Minibinder rounds against a bacterial transposase helix-turn-helix domain

The target is the transposase putative helix-turn-helix domain-containing protein from Bacteria.

Target sequence: MTKIRKAYRFQLKTNEEIESRLVRICGSARFVWNKCLAMNLDRLEKKQPIIWYNELAFWLTLWKRSVEYGFLKECPSQVLQQKLMDLDRAFRDGFDRNQPL
Starting binder sequence: DPEKKLKNRLDYLLKAAGADGEEFDEDDKDFLESIKKIFEESGDMDDEEIAELIERIREAIKFAEKINPRLREPIIDVLELFIKYLEELRKKKK

The predicted pose of the binder on its target:
């Protein structure tokens, strides 16, 4: 009985750790998407050029080194980079619809 | 010659990062790679685009000065060199 309860509790804690990690990864990806989207929407409102992937990726590296956004280091870089690529594509697709060539 | 200095600095740091991953983490490598790609793209920018990029790099320097004092000097050194290169590039395109 006691050994069975220990094994069950260990399995539950392991699943909670995995779920907590996944939640943080998803939250970080959503944060980066929303932050970069807000930056570009503000620039459009001010009639300033869009910030594209290479520069968004540059800003991501600075944010990761700050105290305020250092939590982004817990998320795999490829996940965050893919979000920036997706955002870049969304803005390019929007401009291409208005000016296909 | 700011263009040569920036290129040499980026190539040296990227080579060092590739040779020993223990001295450079993944974030250091990403920073250097993103700067290198922006540097390569800058050759196709017009004068107004370059001027606006300089202002955004100045904003990045301000961010680096305020938030992470341990790491700020190497970051700021690369960014200031990048600004010097972009200022010279503007002179050539005018």
């Amino acid at each position: 009985m006691t050994k069975i309860r220990k094994a069950y509790r260990f399995q539950l804690k392991t699943n909670e750790e995995i779920e907590s990690r996944l939640v943080r990864i998803c939250g970080s990806a959503r944060f980066v998407w929303n932050k970069c989207l807000a930056m570009n929407l503000d620039r459009l409102e001010k009639k300033q050029p869009i910030i594209w992937y290479n520069e968004l990726a540059f800003w991501l590296t600075l944010w990761k080194r700050s105290v305020e956004y250092g939590f982004l280091k817990e998320c795999p870089s490829q996940v965050l980079q893919q979000k920036l690529m997706d955002l870049d594509r969304a803005f390019r697709d929007g401009f291409d619809r208005n000016q296909p060539l | 010659d700011p263009e040569k200095k920036l290129k040499n600095r980026l190539d040296y740091l990227l080579k060092a990062a590739g040779a020993d991953g223990e001295e450079f983490d993944e974030d250091d490598k990403d920073f250097l790679e993103s700067i290198k790609k922006i540097f390569e793209e800058s050759g196709d920018m017009d004068d107004e685009e370059i001027a606006e990029l300089i202002e955004r790099i100045r904003e990045a320097i301000k961010f680096a000065e305020k938030i992470n004092p341990r790491l700020r000097e190497p970051i700021i050194d690369v960014l200031e060199l990048f600004i010097k290169y972009l200022e010279e590039l503007r002179k050539k395109k005018k």

Every structure here is a computed model, and every verdict on whether a mutation strengthens, weakens or preserves binding is also a calculation, not a laboratory measurement.

Round 1. The mutations are I38Y and E41D, both in the binder's helix 2. In the starting design, I38 packs against the target's N54, E55 and F58, while E41 hydrogen-bonds to N54 and rests against it. Following I38Y and E41D, this binder is predicted to bind the target much less tightly, so the starting design remains the incumbent. The model finds no reliable placement for either new side chain, so no new contacts can be read. One possible reason is that tyrosine is too bulky for the space isoleucine filled, but the pair does not show which mutation does the harm.

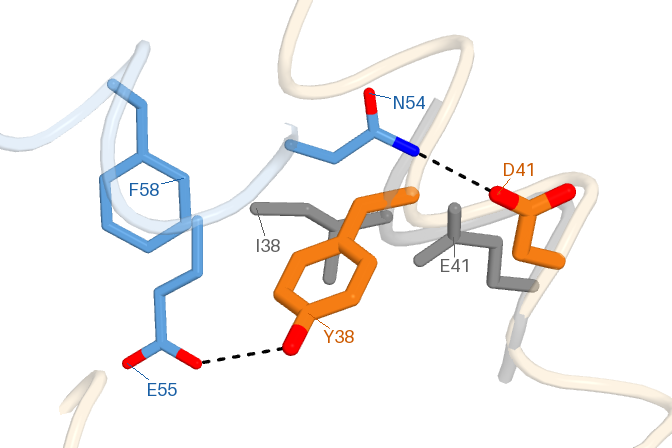
Close-up of I38Y and E41D, with the old side chains gray, the new ones orange and the target's N54, E55 and F58 blue. These views use one predicted model apiece and draw its polar contacts as dashes; the description keeps to bonds found in a majority of the models.

Round 2. The mutations are E26D and S34N, again in helix 2. E26 only grazes the target's S77 and Q78, whereas S34 sits snugly on A57 and F58. The E26D, S34N variant shows poorer predicted binding, and the incumbent stays. D26 holds no lasting contact, and N34 has only slight contact with N54, A57 and F58. Elsewhere, binder D27 gains a hydrogen bond to S77 and E52 a salt bridge with R43, but these do not rescue the score. The larger, polar asparagine probably suits the A57 and F58 surface less well than serine, though E26D may contribute.

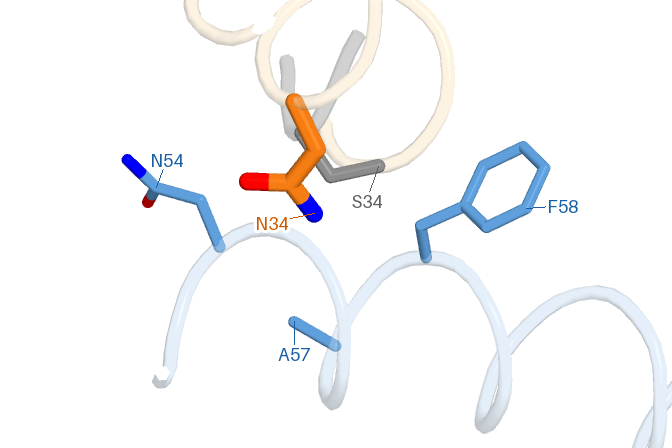
Close-up of S34N beside the target's N54, A57 and F58.

Round 3. The mutation is S34N alone, on the same incumbent, where S34 packs against the target's A57 and F58. Summary line: S34N and predicted binding to the target. Direction: downward. The incumbent is kept. N34 again makes only light contact with N54, A57 and F58, even as D27 gains a hydrogen bond to S77 and I67 settles against L62. With no partner mutation to share the blame, the loss belongs to S34N, and asparagine's extra size and polarity are the likely cause.

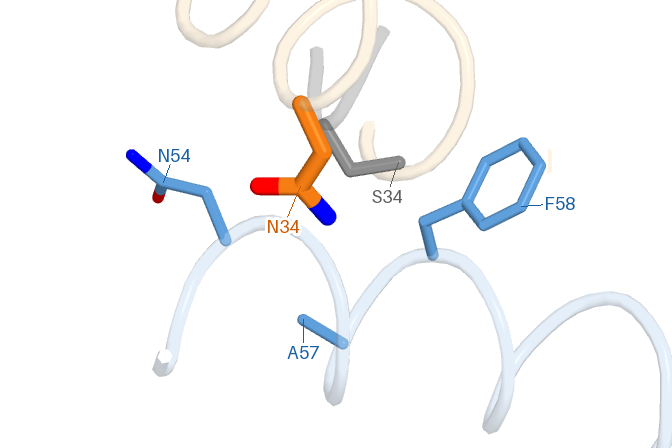
Close-up of S34N, tested alone, beside the target's N54, A57 and F58.

Round 4. The mutations are D28E in helix 2 and A60G in helix 3. D28 forms a salt bridge with the target's R65, and A60 packs on F58 and W59. With D28E and A60G, the binder is expected to bind far less tightly, and the incumbent is unchanged. Neither new residue is placed with confidence. Glycine has no side chain to offer F58 and W59, which may matter, but the longer acid at position 28 could equally be at fault.

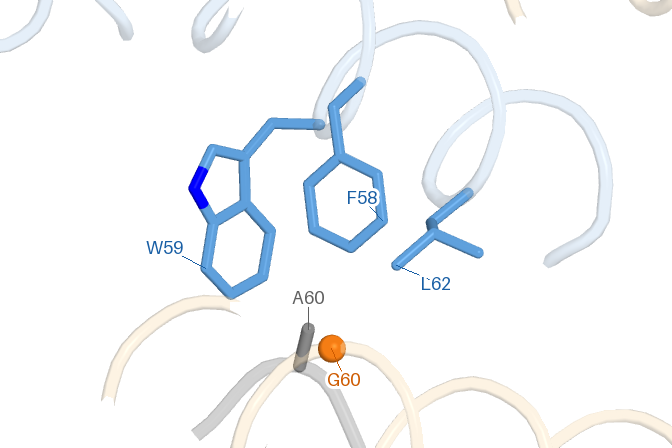
Close-up of A60G beside the target's F58, W59 and L62.

Round 5. The mutation is A60R, by itself. The alanine it replaces lies in helix 3 against the target's F58 and W59. The A60R variant's predicted grip on the target is much looser than before, and the incumbent carries on. The model cannot place R60 dependably. A long, charged side chain is probably a poor replacement for a small, nonpolar one facing two aromatic rings.

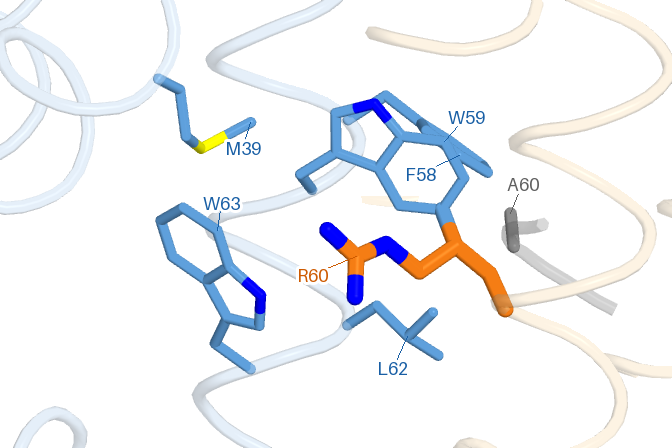
Close-up of A60R beside the target's M39, F58, W59, L62 and W63.

Round 6. The mutations are N68W, in a loop, and L79Y, in helix 4. N68 has only a glancing contact with the target's R65, and L79 packs on F58. Following N68W and L79Y, this binder is predicted to bind the target less tightly, so neither mutation is kept. W68 finds no stable partner, while Y79 touches both F58 and L62. There are other gains: D30 hydrogen-bonds to S77, I57 packs on F58, and R70's side chain hydrogen-bonds to the backbone of R65. The contacts therefore do not explain the decline.

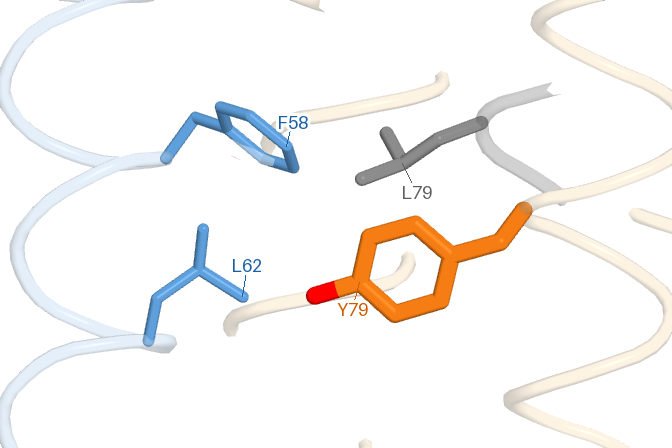
Close-up of L79Y beside the target's F58 and L62.

Round 7. The mutation is F63M in helix 3. F63 has the broadest contact of any binder residue, lying against the target's W59, L62, W63, S66 and Y69. The F63M variant shows much poorer predicted binding, and the incumbent holds. M63 still reaches W59, L62 and W63 but loses S66 and Y69. Methionine is nonpolar but has no aromatic ring, which is probably a real loss on a surface this rich in aromatics.

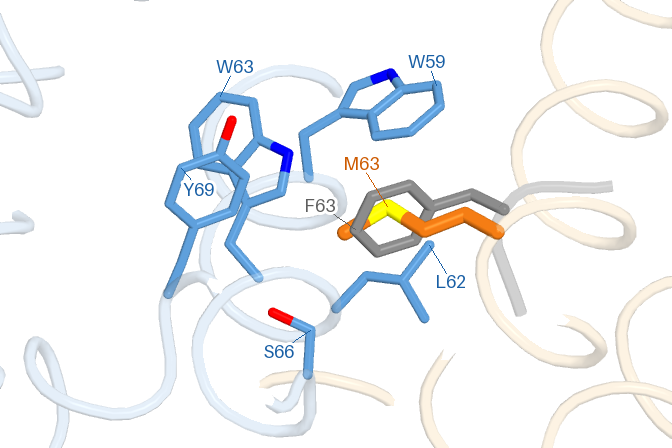
Close-up of F63M beside the target's W59, L62, W63, S66 and Y69.

Round 8. The mutations are E52S in helix 3 and I67F in the loop that follows it. E52 packs on the target's P49, and I67 just brushes S66. Summary line: E52S with I67F and predicted binding to the target. Direction: upward. Both mutations are carried forward in a new incumbent. S52 now hydrogen-bonds to R43, and F67 packs on L62, R65 and S66, although F63 gives up its contact with W59. The larger aromatic at 67 plausibly adds nonpolar contact, but the pair leaves the credit undivided.

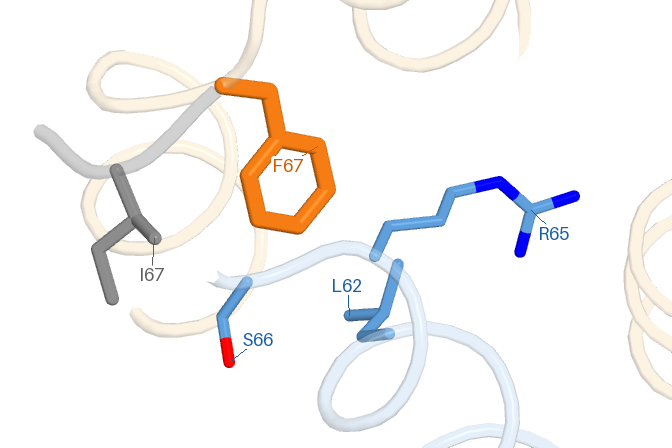
Close-up of I67F beside the target's L62, R65 and S66, with the old binder laid onto the new pose.

Round 9. The mutations are S34L and I38N, one helical turn apart in helix 2. In the incumbent, S34 packs on the target's A57 and F58, and I38 on N54, E55 and F58. With S34L and I38N, the binder is expected to bind far less tightly, and the incumbent from round 8 stays. Neither side chain has a trustworthy position. The swap puts bulk where the residue was small and polarity where it was oily; either could be responsible.

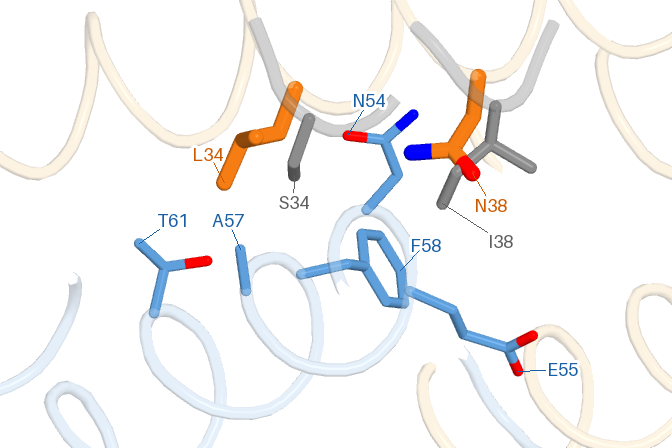
Close-up of S34L and I38N beside the target's N54, E55, A57, F58 and T61.

Round 10. The mutation is I38M, alone. I38 still lies against the target's N54, E55 and F58. The I38M variant's predicted grip on the target is tighter than before, so M38 joins the incumbent. M38 keeps all three of those neighbors, while D27 newly packs on K64 and R56 on R43. Methionine is as oily as isoleucine but more flexible, which may let it fit better against F58.

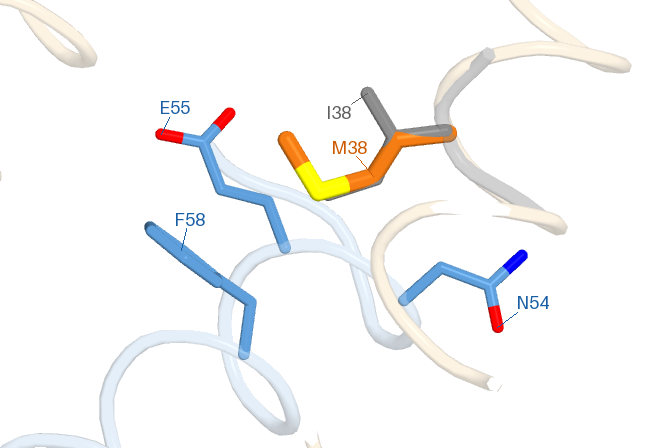
Close-up of I38M beside the target's N54, E55 and F58.

Round 11. The mutation is R72G in helix 4, where R72 has no lasting contact with the target. Following R72G, this binder is predicted to bind the target about as tightly as the incumbent, which is retained. G72 touches nothing either. I75 gains contact with L62 and D27 loses its packing on K64. A residue that does not meet the target has little binding to lose.

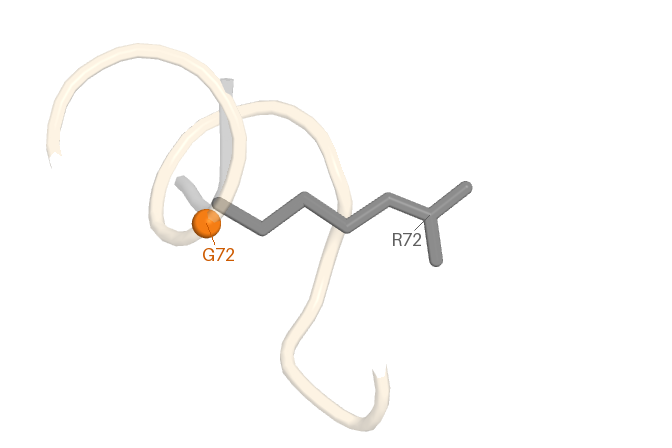
Close-up of R72G, with no target residue close enough to be drawn.

Round 12. The mutations are F31L and K37A in helix 2. F31 packs on the target's F58, T61 and L62, and K37 on N54. The F31L, K37A variant shows essentially unchanged predicted binding, and the incumbent is kept. L31 holds F58 and T61 but not L62, and A37 still touches N54. D27 loses its packing on K64 and its backbone hydrogen bond to R65. Leucine probably keeps enough nonpolar contact to serve here, though the pair could hide opposing effects.

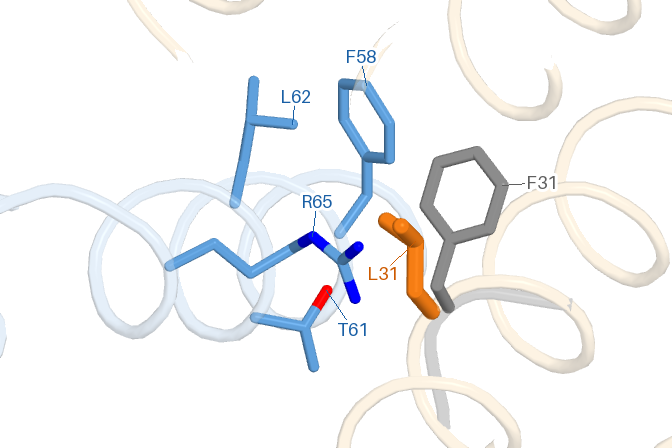
Close-up of F31L beside the target's F58, T61, L62 and R65.

Round 13. The mutations are A60Y in helix 3 and F67L in the loop. A60 packs on the target's F58 and W59; F67, present since round 8, packs on L62, R65 and S66. Summary line: A60Y with F67L and predicted binding to the target. Direction: steeply downward. The incumbent stays. No dependable placement emerges for either residue. Tyrosine's bulk at 60 is a plausible culprit, but the loss of the aromatic at 67 cannot be ruled out.

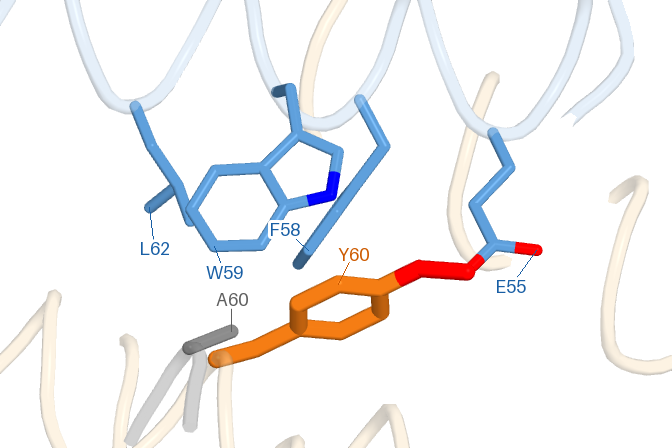
Close-up of A60Y beside the target's E55, F58, W59 and L62.

Round 14. The mutations are K37M in helix 2 and I75L in helix 4. K37 packs on the target's N54 and I75 on R65. With K37M and I75L, the binder is expected to bind about as tightly as before, and the incumbent is retained. M37 still rests on N54, while L75 has no stable contact. The contact at 75 is probably a minor one, unless a gain at 37 masks its loss.

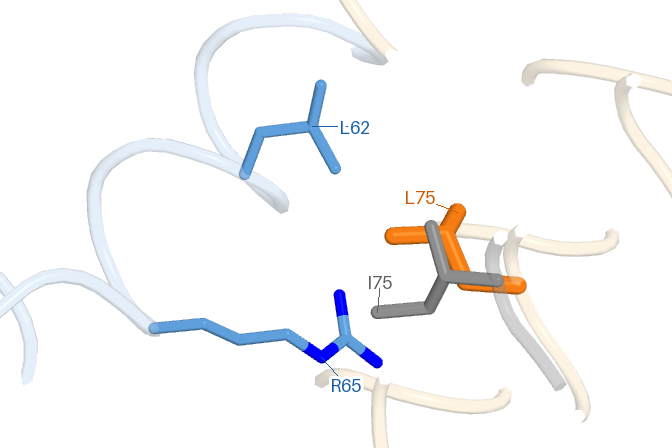
Close-up of I75L beside the target's L62 and R65.

Round 15. The mutations are R56S in helix 3 and I75K in helix 4. R56 forms a salt bridge with the target's E55 and packs on R43, I51 and E55, though its charge sits close to R43's like charge. I75 packs on R65. The R56S, I75K variant's predicted grip on the target is neither clearly tighter nor clearly looser than before, so the incumbent remains. S56 hydrogen-bonds to E55 and W59, and K75 brings a like charge near R65. E48 gains contact with P49, L53 with E55 and E59 with W59, while F67 loses L62. These gains and losses may roughly cancel.

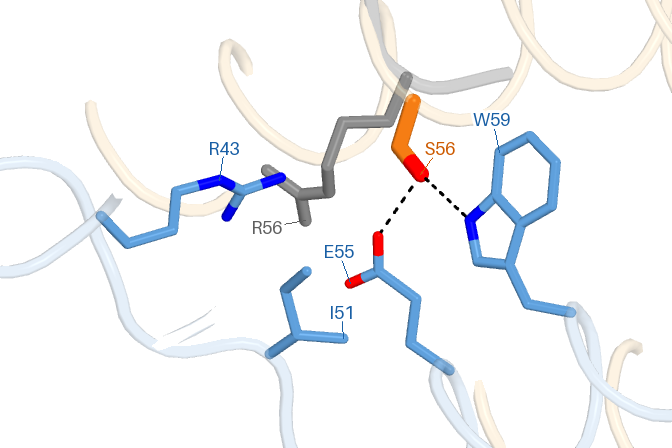
Close-up of R56S beside the target's R43, I51, E55 and W59.

Round 16. The mutations are D30H in helix 2 and S52Q in helix 3. D30 hydrogen-bonds to the target's Q81; S52 hydrogen-bonds to R43 and packs on P49. Following D30H and S52Q, this binder is predicted to bind the target far less tightly, and the incumbent stays. Q52 keeps both of serine's contacts, but H30 barely reaches Q81. D27 gains a hydrogen bond to S77 yet loses its backbone hydrogen bond to R65, and both D25 and D27 lose salt bridges with K73. Removing an acid near a basic patch is the likelier cause, though the pair does not prove it.

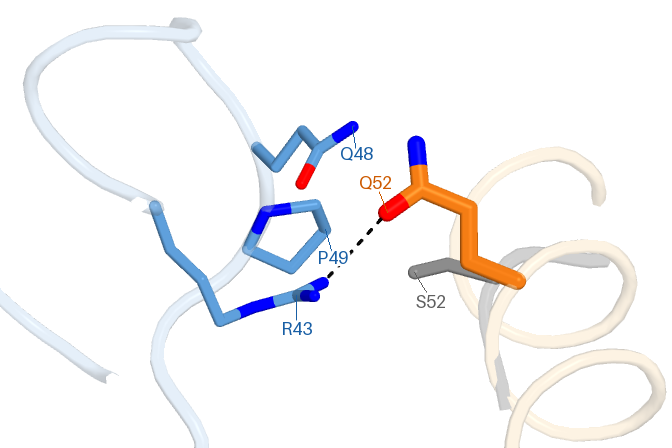
Close-up of S52Q beside the target's R43, Q48 and P49.

Round 17. The mutations are I35M in helix 2 and E48R in helix 3. I35 packs on the target's F58, and E48 has no lasting contact. The I35M, E48R variant shows better predicted binding, and both mutations enter the incumbent. M35 stays on F58, R48's side chain hydrogen-bonds to the backbone of K47, and I57 now packs on F58. The new hydrogen bond may help, but the two contributions are not separated.

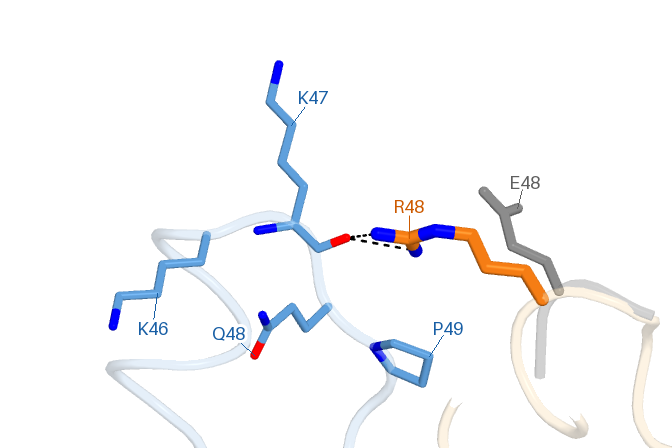
Close-up of E48R beside the target's K46, K47, Q48 and P49.

Round 18. The mutation is L53I in helix 3, where L53 lightly touches the target's E55. Summary line: L53I and predicted binding to the target. Direction: none to speak of. The incumbent is kept. I53 touches E55 just as lightly, and S52 loses its packing on P49. Swapping one oily residue for another of equal size at the interface's edge probably changes little.

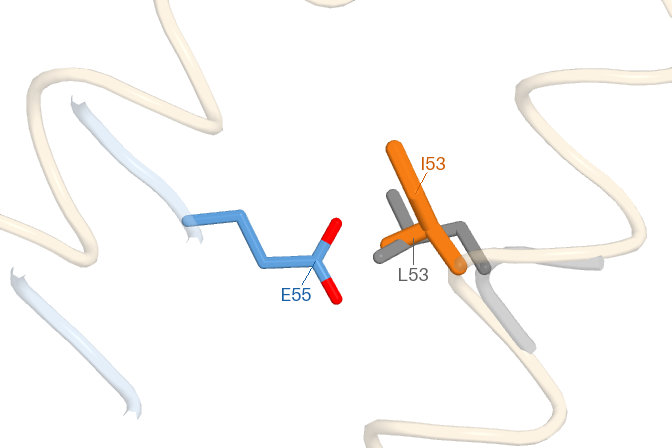
Close-up of L53I beside the target's E55.

The overall best is the round 17 design, which carries I35M, I38M, E48R, E52S and I67F. It is predicted to bind far better than the starting design.

Final binder sequence: DPEKKLKNRLDYLLKAAGADGEEFDEDDKDFLESMKKMFEESGDMDDREIASLIERIREAIKFAEKFNPRLREPIIDVLELFIKYLEELRKKKK

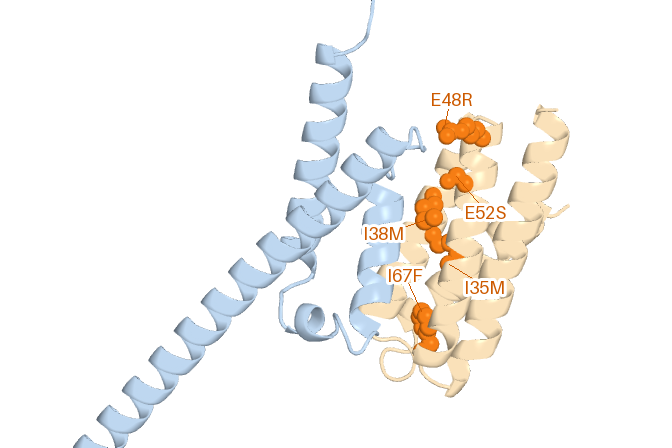
The whole final complex, with the target pale blue, the binder pale orange and the side chains that differ from the start shown as orange spheres.

What this target wants from a binder, as far as the predictions go, is an oily helical face with acids at one end. The target's F58 is the hub, met by F31, S34, M35, M38, I57, A60 and L79. Position 38 favors flexible, nonpolar methionine; tyrosine and asparagine there appear only in pairs that fare badly. Position 34 favors small serine, since asparagine alone weakens the prediction. Position 60 favors alanine: arginine alone is very costly, and glycine and tyrosine each sit in a failing pair. Position 63 needs its phenylalanine, because even methionine falls far short.

Near the target's K64, R65, K73 and Q81, the predictions favor keeping the acids D27, D28 and D30, though changes at 28 and 30 were tried only alongside others. Phenylalanine at 67, serine at 52, and the M35 and R48 pair all belong to improved designs, but their separate shares are unknown. Positions 53 and 72 tolerate the single changes tried, and 31, 37, 56 and 75 tolerate theirs in pairs. The things to avoid are bulk or charge at 60, a larger polar residue at 34, and the loss of the aromatic ring at 63.